Mutating a nanobody against a bacterial GIY-YIG domain protein

The target, a bacterial GIY-YIG domain-containing protein: MHYVYVLRSLKTGRYYIGSTEDLTKRLERHNSGKNKSTKIGIPWVLAYKENFPTEQDAYRREMQIKRFKGGAAFKELLK

The starting nanobody: DVQLQASGGGSVQAGGSLRLSCVASQNISKFYNAGWYRQVPGSQRERVALIIGSRAFYAGSVEGRFTISRDNAKNSIYLQMNNLKPEDSAVYYCRANDGSAYWGQGTQVTVSS

Computed backbone of the complex, before any changes:
Amino acid sequence: MHYVYVLRSLKTGRYYIGSTEDLTKRLERHNSGKNKSTKIGIPWVLAYKENFPTEQDAYRREMQIKRFKGGAAFKELLK
Amino acid sequence: DVQLQASGGGSVQAGGSLRLSCVASQNISKFYNAGWYRQVPGSQRERVALIIGSRAFYAGSVEGRFTISRDNAKNSIYLQMNNLKPEDSAVYYCRANDGSAYWGQGTQVTVSS
Repeated sequence: MHYVYVLRSLKTGRYYIGSTEDLTKRLERHNSGKNKSTKIGIPWVLAYKENFPTEQDAYRREMQIKRFKGGAAFKELLK
Repeated sequence: DVQLQASGGGSVQAGGSLRLSCVASQNISKFYNAGWYRQVPGSQRERVALIIGSRAFYAGSVEGRFTISRDNAKNSIYLQMNNLKPEDSAVYYCRANDGSAYWGQGTQVTVSS
């Protein structure tokens, strides 16, 4: 099972979009400070997830969500 | 669908303690983040305490006085509130997230001086 996920920083209010096979492990890694791109925004909470059977489908969806650029489609996704 | 049932509110004098409970209708181990929020009339709902994985995070105003915990066997999330102050008076809501967010109904906490 592959996941696309959106995190929200409780410190900065910014969003992070990624994909993984193990969402629990990935969320722990972001909040442990071992990922440079997300370290400054700790703590991170899960705001959204989608499940996919393949890595390719998850990656394709991740790129689609990143193209929303935090606009109306992105906000509708998080409702 | 997930239902959350919050309880344990009440009236206490300043310096007192209360323990809030939030019971989920499904296995709480599936939630990636869970916690407690509070709201006074006319204000926005504010975060009080969160559990994210194995980590707990607190609002500065409650740190050292409140403790959040989780009991997977009882499908419950707790907020132990010690040394309560009048400014802690609010409706308290539990929230959990498994990719979708779920809210419990509020439980009133009233702290008199």

The target site spans helix residues Leu23, Thr24, Leu27, Glu28 and Asn31, strand residues Trp44, Val45, Leu46 and Lys49, and loop residues Leu10, Ile42 and Pro43. All structures and binding effects here are computed and would need experiments to confirm them.

Mutations are in the nanobody, numbered sequentially along its chain. Each candidate is built on and compared with the working design, the best so far. Initially that is the starting nanobody, which has no reliable modelled position on the target.

Would tyrosine in place of Ser54 and threonine in place of Arg55, both in CDR2, change binding? Yes, it is predicted to weaken. Neither version docks convincingly, so contacts cannot say why.

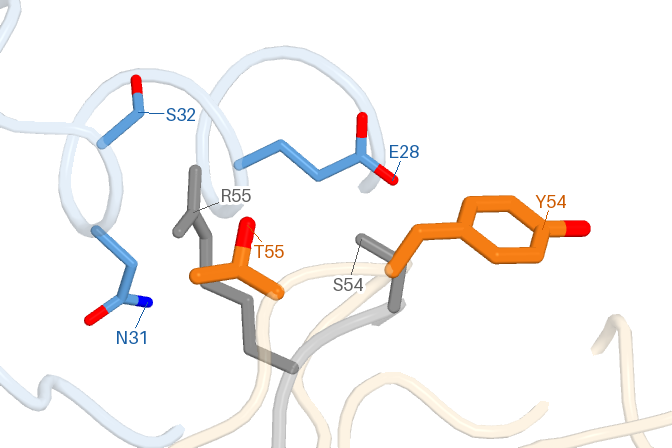
Tyr54 and Thr55 near target Glu28, Asn31 and Ser32, with old side chains gray, new ones orange and target residues blue. The close-ups each come from a single predicted structure, whose polar contacts are dashed; the discussion ignores those that don't recur across predictions.

Could prolines in place of Tyr32 in CDR1 and Ile52 in CDR2 weaken the interaction? Yes, they likely do. Proline restricts the backbone and may distort either loop, though the docking remains too uncertain to tell.

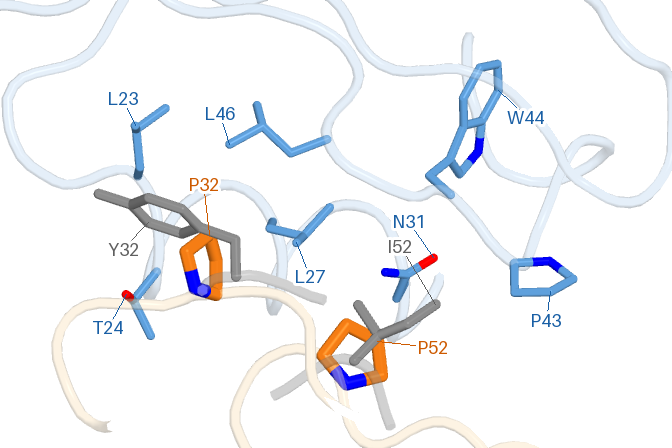
Pro32 and Pro52 near target Leu23, Thr24, Leu27 and Leu46.

Is binding diminished with arginine in place of Tyr32? Yes, the prediction is weaker. An aromatic ring gives way to a flexible, charged chain, with no dependable contacts to explain the loss.

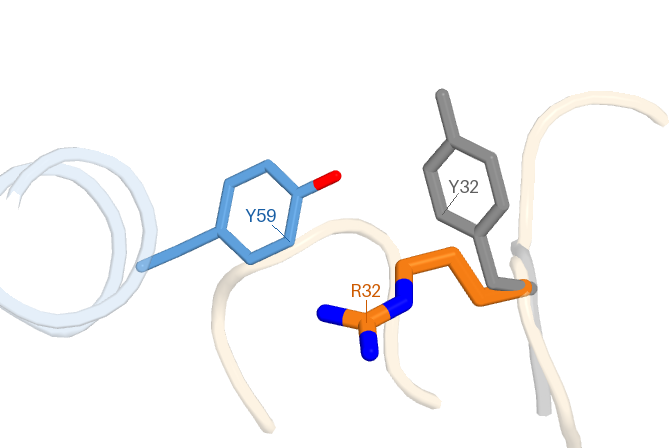
Arg32 with target Tyr59, the old binder laid onto the new pose.

Are leucine in place of Phe57 in CDR2 and asparagine in place of Gly99 in CDR3 enhancing, neutral or detrimental? Detrimental, by prediction. The placement is still unsettled, and either mutation could be responsible.

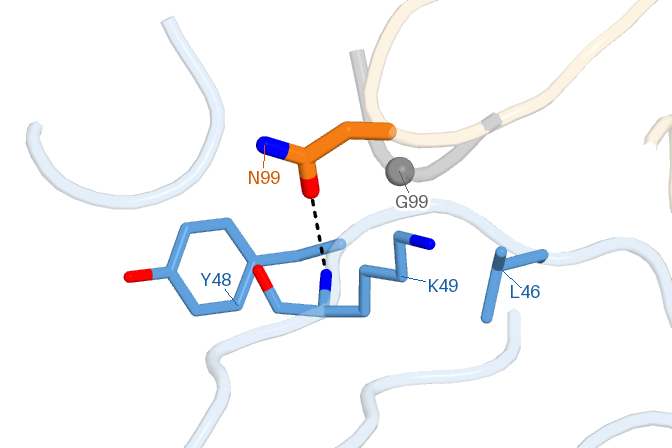
Asn99 near target Leu46, Tyr48 and Lys49.

Would leucine in place of Asn33 in CDR1 make any difference? Yes, the nanobody should bind more weakly. Leucine lacks the amide's hydrogen-bonding ability, but no trustworthy pose links that to the result.

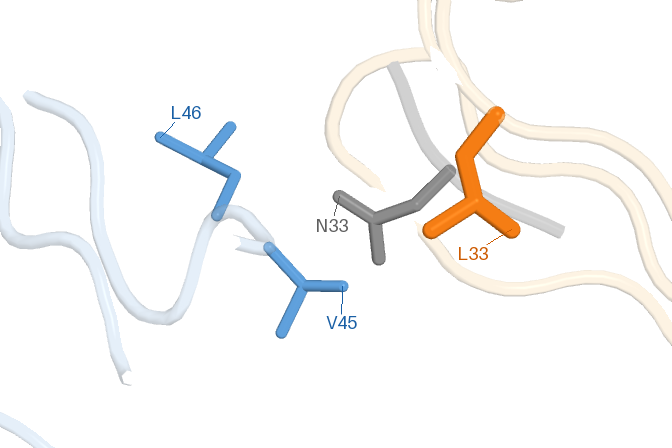
Leu33 near target Val45 and Leu46.

Could phenylalanine in place of Tyr32 and lysine in place of Phe57 weaken the interaction? Unlikely; it should stay similar. With both versions poorly placed, this says little about either position, and the working design stands.

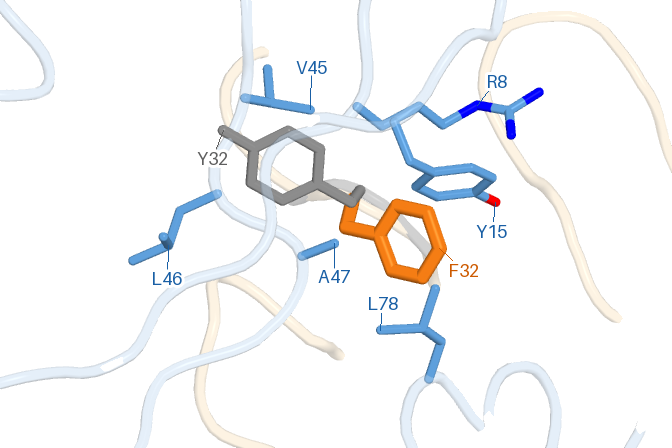
Phe32 near target Tyr15, Val45, Leu46 and Ala47, the old binder laid onto the new pose.

Is binding diminished with tyrosine in place of Asp98 in CDR3? Yes, in the model it is. Trading a charge for a ring leaves the docking unresolved and the cause unclear.

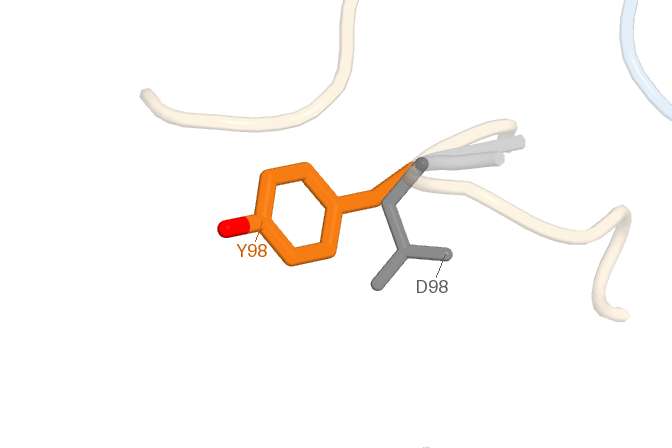
Tyr98, with the old binder laid onto the new pose and no target residue close enough to draw.

How would you classify valine in place of Ile52 with aspartate in place of Ala101 in CDR3? As enhancing predicted affinity. A credible pose appears, with Val52 against target Leu27 and Asp101 making no lasting contact. The shorter hydrophobic side chain may fit better, though the two effects cannot be separated. This becomes the working design.

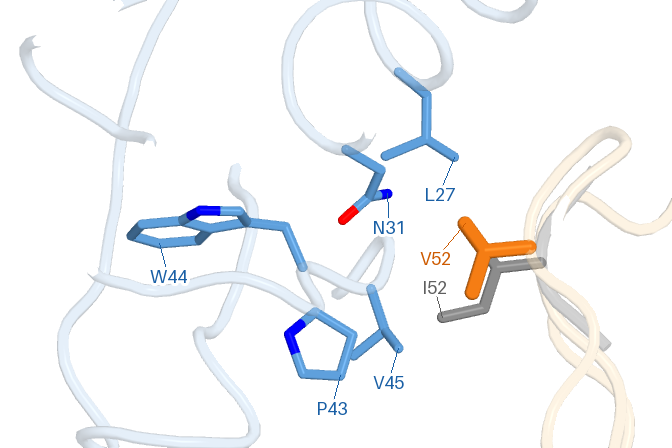
Val52 near target Leu27, Trp44 and Val45.

Would glutamine in place of Arg55 alter binding? Yes, it is expected to weaken. Arg55 lies against target Glu28, Asn31 and Ser32 and forms a salt bridge with Glu28. Neutral glutamine cannot form that bridge, which may matter in this design, and the pose becomes uncertain.

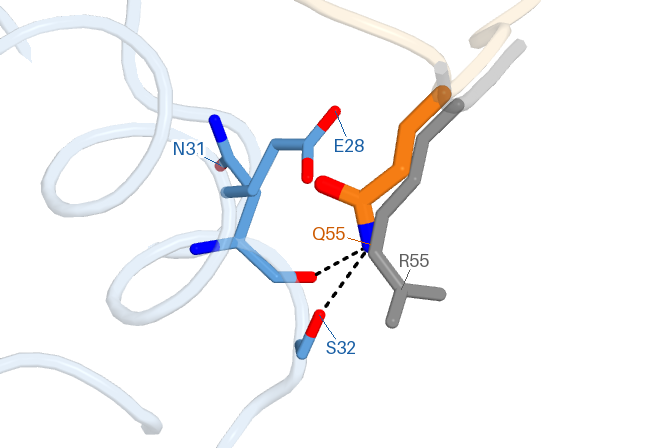
Gln55 near target Glu28, Asn31 and Ser32.

Could aspartate in place of Arg55 and histidine in place of Asn97 in CDR3 weaken the interaction? Yes, likely by a wide margin. No reliable pose survives. Aspartate may be repelled by target Glu28, although losing Asn97, which grazes target Leu46, could contribute.

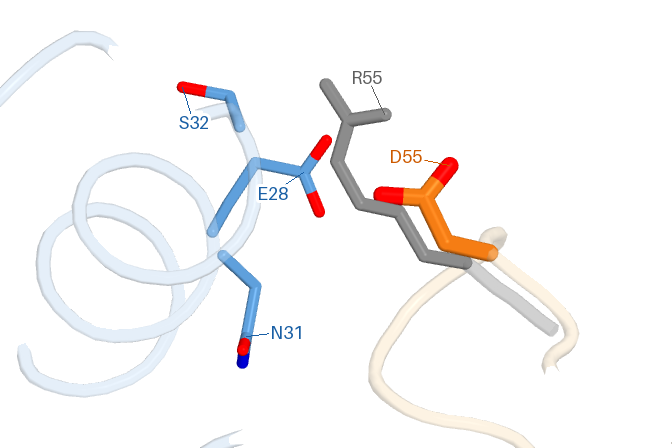
Asp55 near target Glu28, Asn31 and Ser32, the variant laid onto the earlier design's pose.

Is binding diminished with alanine in place of Gly53 in CDR2? No, it is predicted to be enhanced. Glycine skims target Glu28, whereas alanine brushes Thr24 and Leu27, and the nanobody's Val52 now also reaches target Val45. The added methyl may steady the loop in a closer fit. Ala53 is kept.

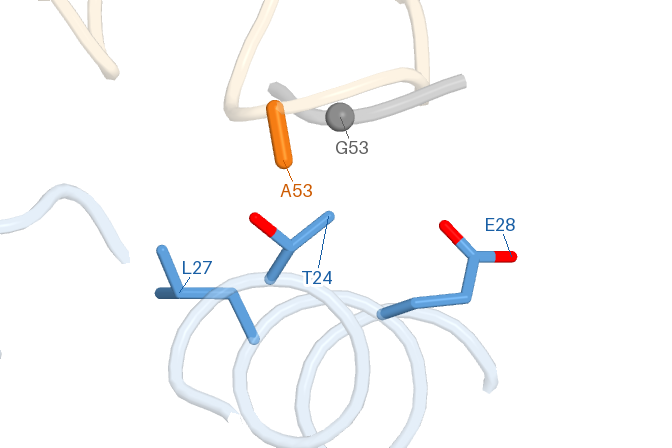
Ala53 near target Thr24, Leu27 and Glu28.

Are tyrosine in place of Ser54 and glutamine in place of Asn97 enhancing, neutral or detrimental? Strongly enhancing, by prediction. Serine's hydrogen bond to target Glu28 gives way to tyrosine resting on Thr24, while position 97 loses its faint contact with Leu46. The ring's broader surface plausibly helps, but credit belongs to the pair, and both are carried forward.

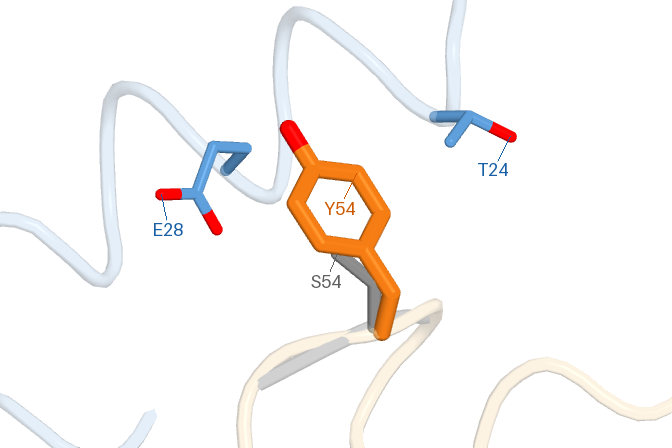
Tyr54 near target Thr24 and Glu28.

Would serine in place of both Lys30 in CDR1 and Tyr54 change binding? Yes, the model has it weaker. Ser54 gives up the packing on target Thr24 and only grazes Glu28. Ser30 gains a light touch on target Lys49, and the nanobody's Tyr32 a hydrogen bond to Thr24, apparently too little to compensate. This supports a role for the ring without isolating it.

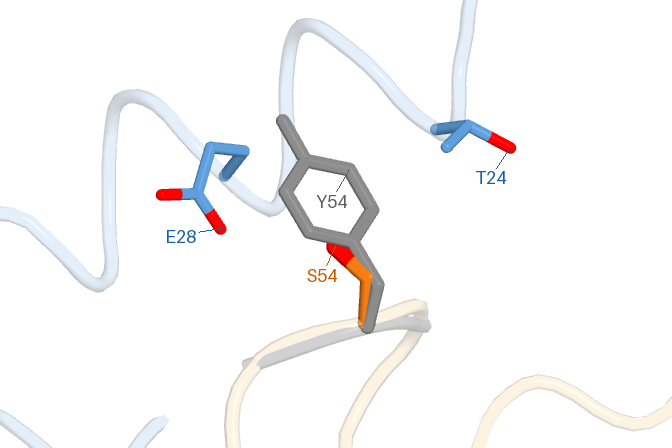
Ser54 near target Thr24 and Glu28.

Could tyrosine in place of Arg55 and leucine in place of Phe57 weaken the interaction? Yes, it likely weakens greatly. Tyr55 lies against target Glu28, Asn31 and Ser32 but forms no salt bridge. Leu57 keeps Asn31 and Pro43 but loses phenylalanine's reach to Ile42. Either loss may matter, and firmer contact between the nanobody's Ala53 and target Thr24 does not offset them.

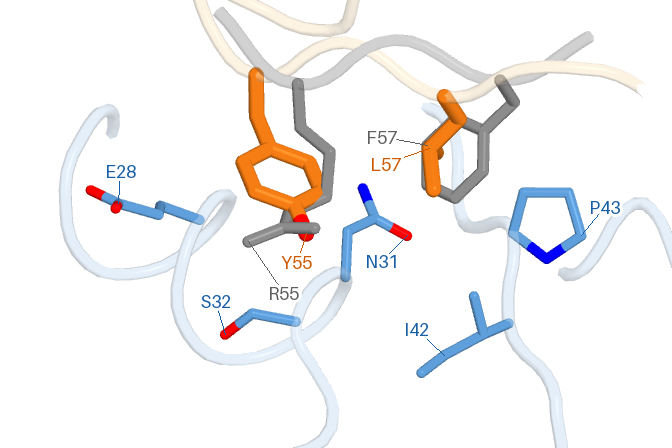
Tyr55 and Leu57 near target Glu28, Asn31, Ser32, Ile42 and Pro43.

Is binding diminished with threonine in place of Val52? Yes, sharply so in the prediction, and the pose is no longer dependable. Valine nestles against target Leu27 and Val45. Threonine has nearly the same shape but swaps a methyl for a hydroxyl, so the likely cost is burying a polar group against hydrophobic side chains.

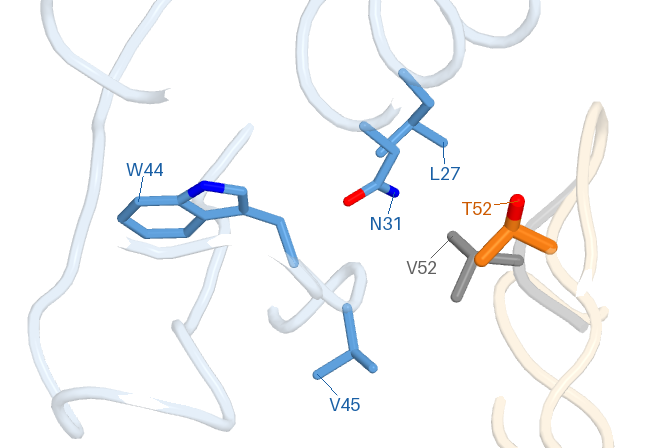
Thr52 near target Leu27, Asn31, Trp44 and Val45, the variant laid onto the earlier design's pose.

How would you classify glutamine in place of Val52 with histidine in place of Tyr54? As strongly detrimental to predicted affinity. The docking turns uncertain, leaving no assured contact with target Leu27, Val45 or Thr24. A polar residue at 52 is again suspect, though histidine may share the blame.

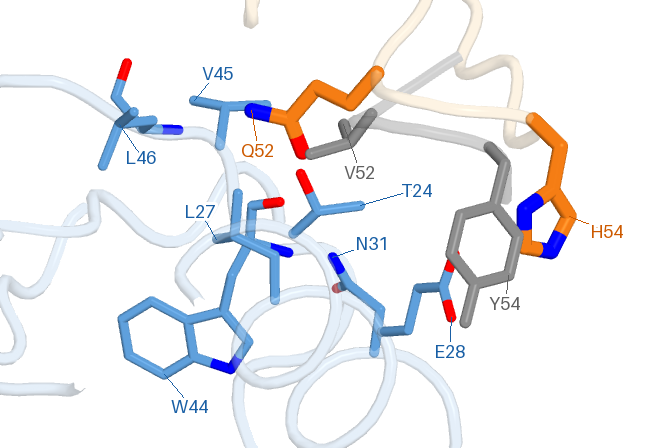
Gln52 and His54 near target Thr24, Leu27, Glu28 and Val45.

Would methionine in place of Ala34 in CDR1 and threonine in place of Arg55 change binding? Yes, it is predicted to strengthen. Thr55 keeps contact with target Asn31 while giving up Ser32 and the Glu28 salt bridge, so that bridge is dispensable here. Neither residue at 34 holds a contact with the target, and the contacts do not explain the gain. Both mutations are kept.

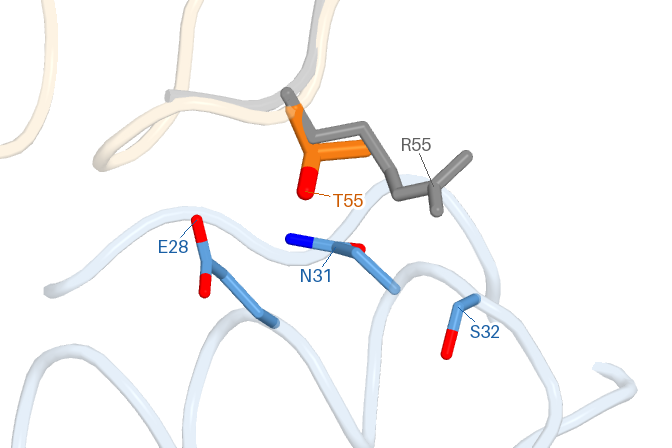
Thr55 near target Glu28, Asn31 and Ser32.

That candidate is the best overall, with a confidently modelled interface and far stronger predicted binding than the start. It carries Met34, Val52, Ala53, Tyr54, Thr55, Gln97 and Asp101.

Its sequence: DVQLQASGGGSVQAGGSLRLSCVASQNISKFYNMGWYRQVPGSQRERVALIVAYTAFYAGSVEGRFTISRDNAKNSIYLQMNNLKPEDSAVYYCRAQDGSDYWGQGTQVTVSS

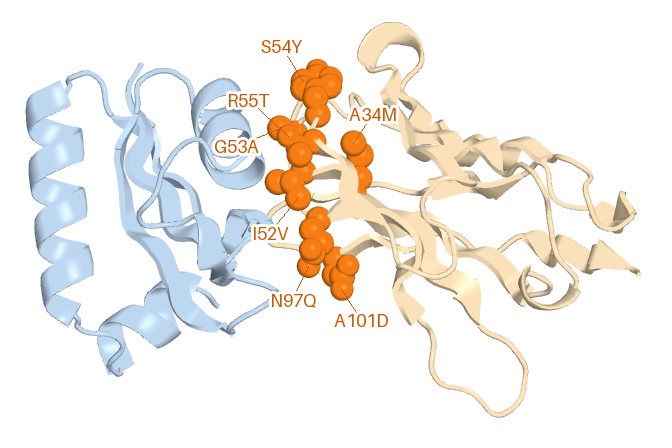
The final complex, with the target pale blue, the nanobody pale orange and side chains that differ from the start as orange spheres.

What does this target want from a binder? The predictions favor a largely hydrophobic and aromatic face built from CDR1 and CDR2. In CDR1, the ring of Tyr32 spans target Leu23, Thr24, Leu27, Leu46 and Lys49, while Asn33 lies against Val45 and Leu46 and hydrogen-bonds to the Leu46 backbone. Arginine at 32 and leucine at 33 each fare worse, albeit before a reliable pose exists.

In CDR2, the predictions favor Leu50 against target Val45, a small nonpolar valine at 52 against Leu27 and Val45, and alanine over glycine at 53. They also favor aromatic rings at 54, over Thr24, and at 57, over Asn31, Ile42 and Pro43, though neither is tested alone. Position 55 can meet Glu28 with arginine or, alongside Met34, rest on Asn31 with threonine; candidates with glutamine, aspartate or tyrosine there lose ground.

The clearest thing to avoid is a polar side chain at 52. Context matters too: Tyr54 and Thr55 together lower predicted binding in the starting nanobody, yet both belong to the best design.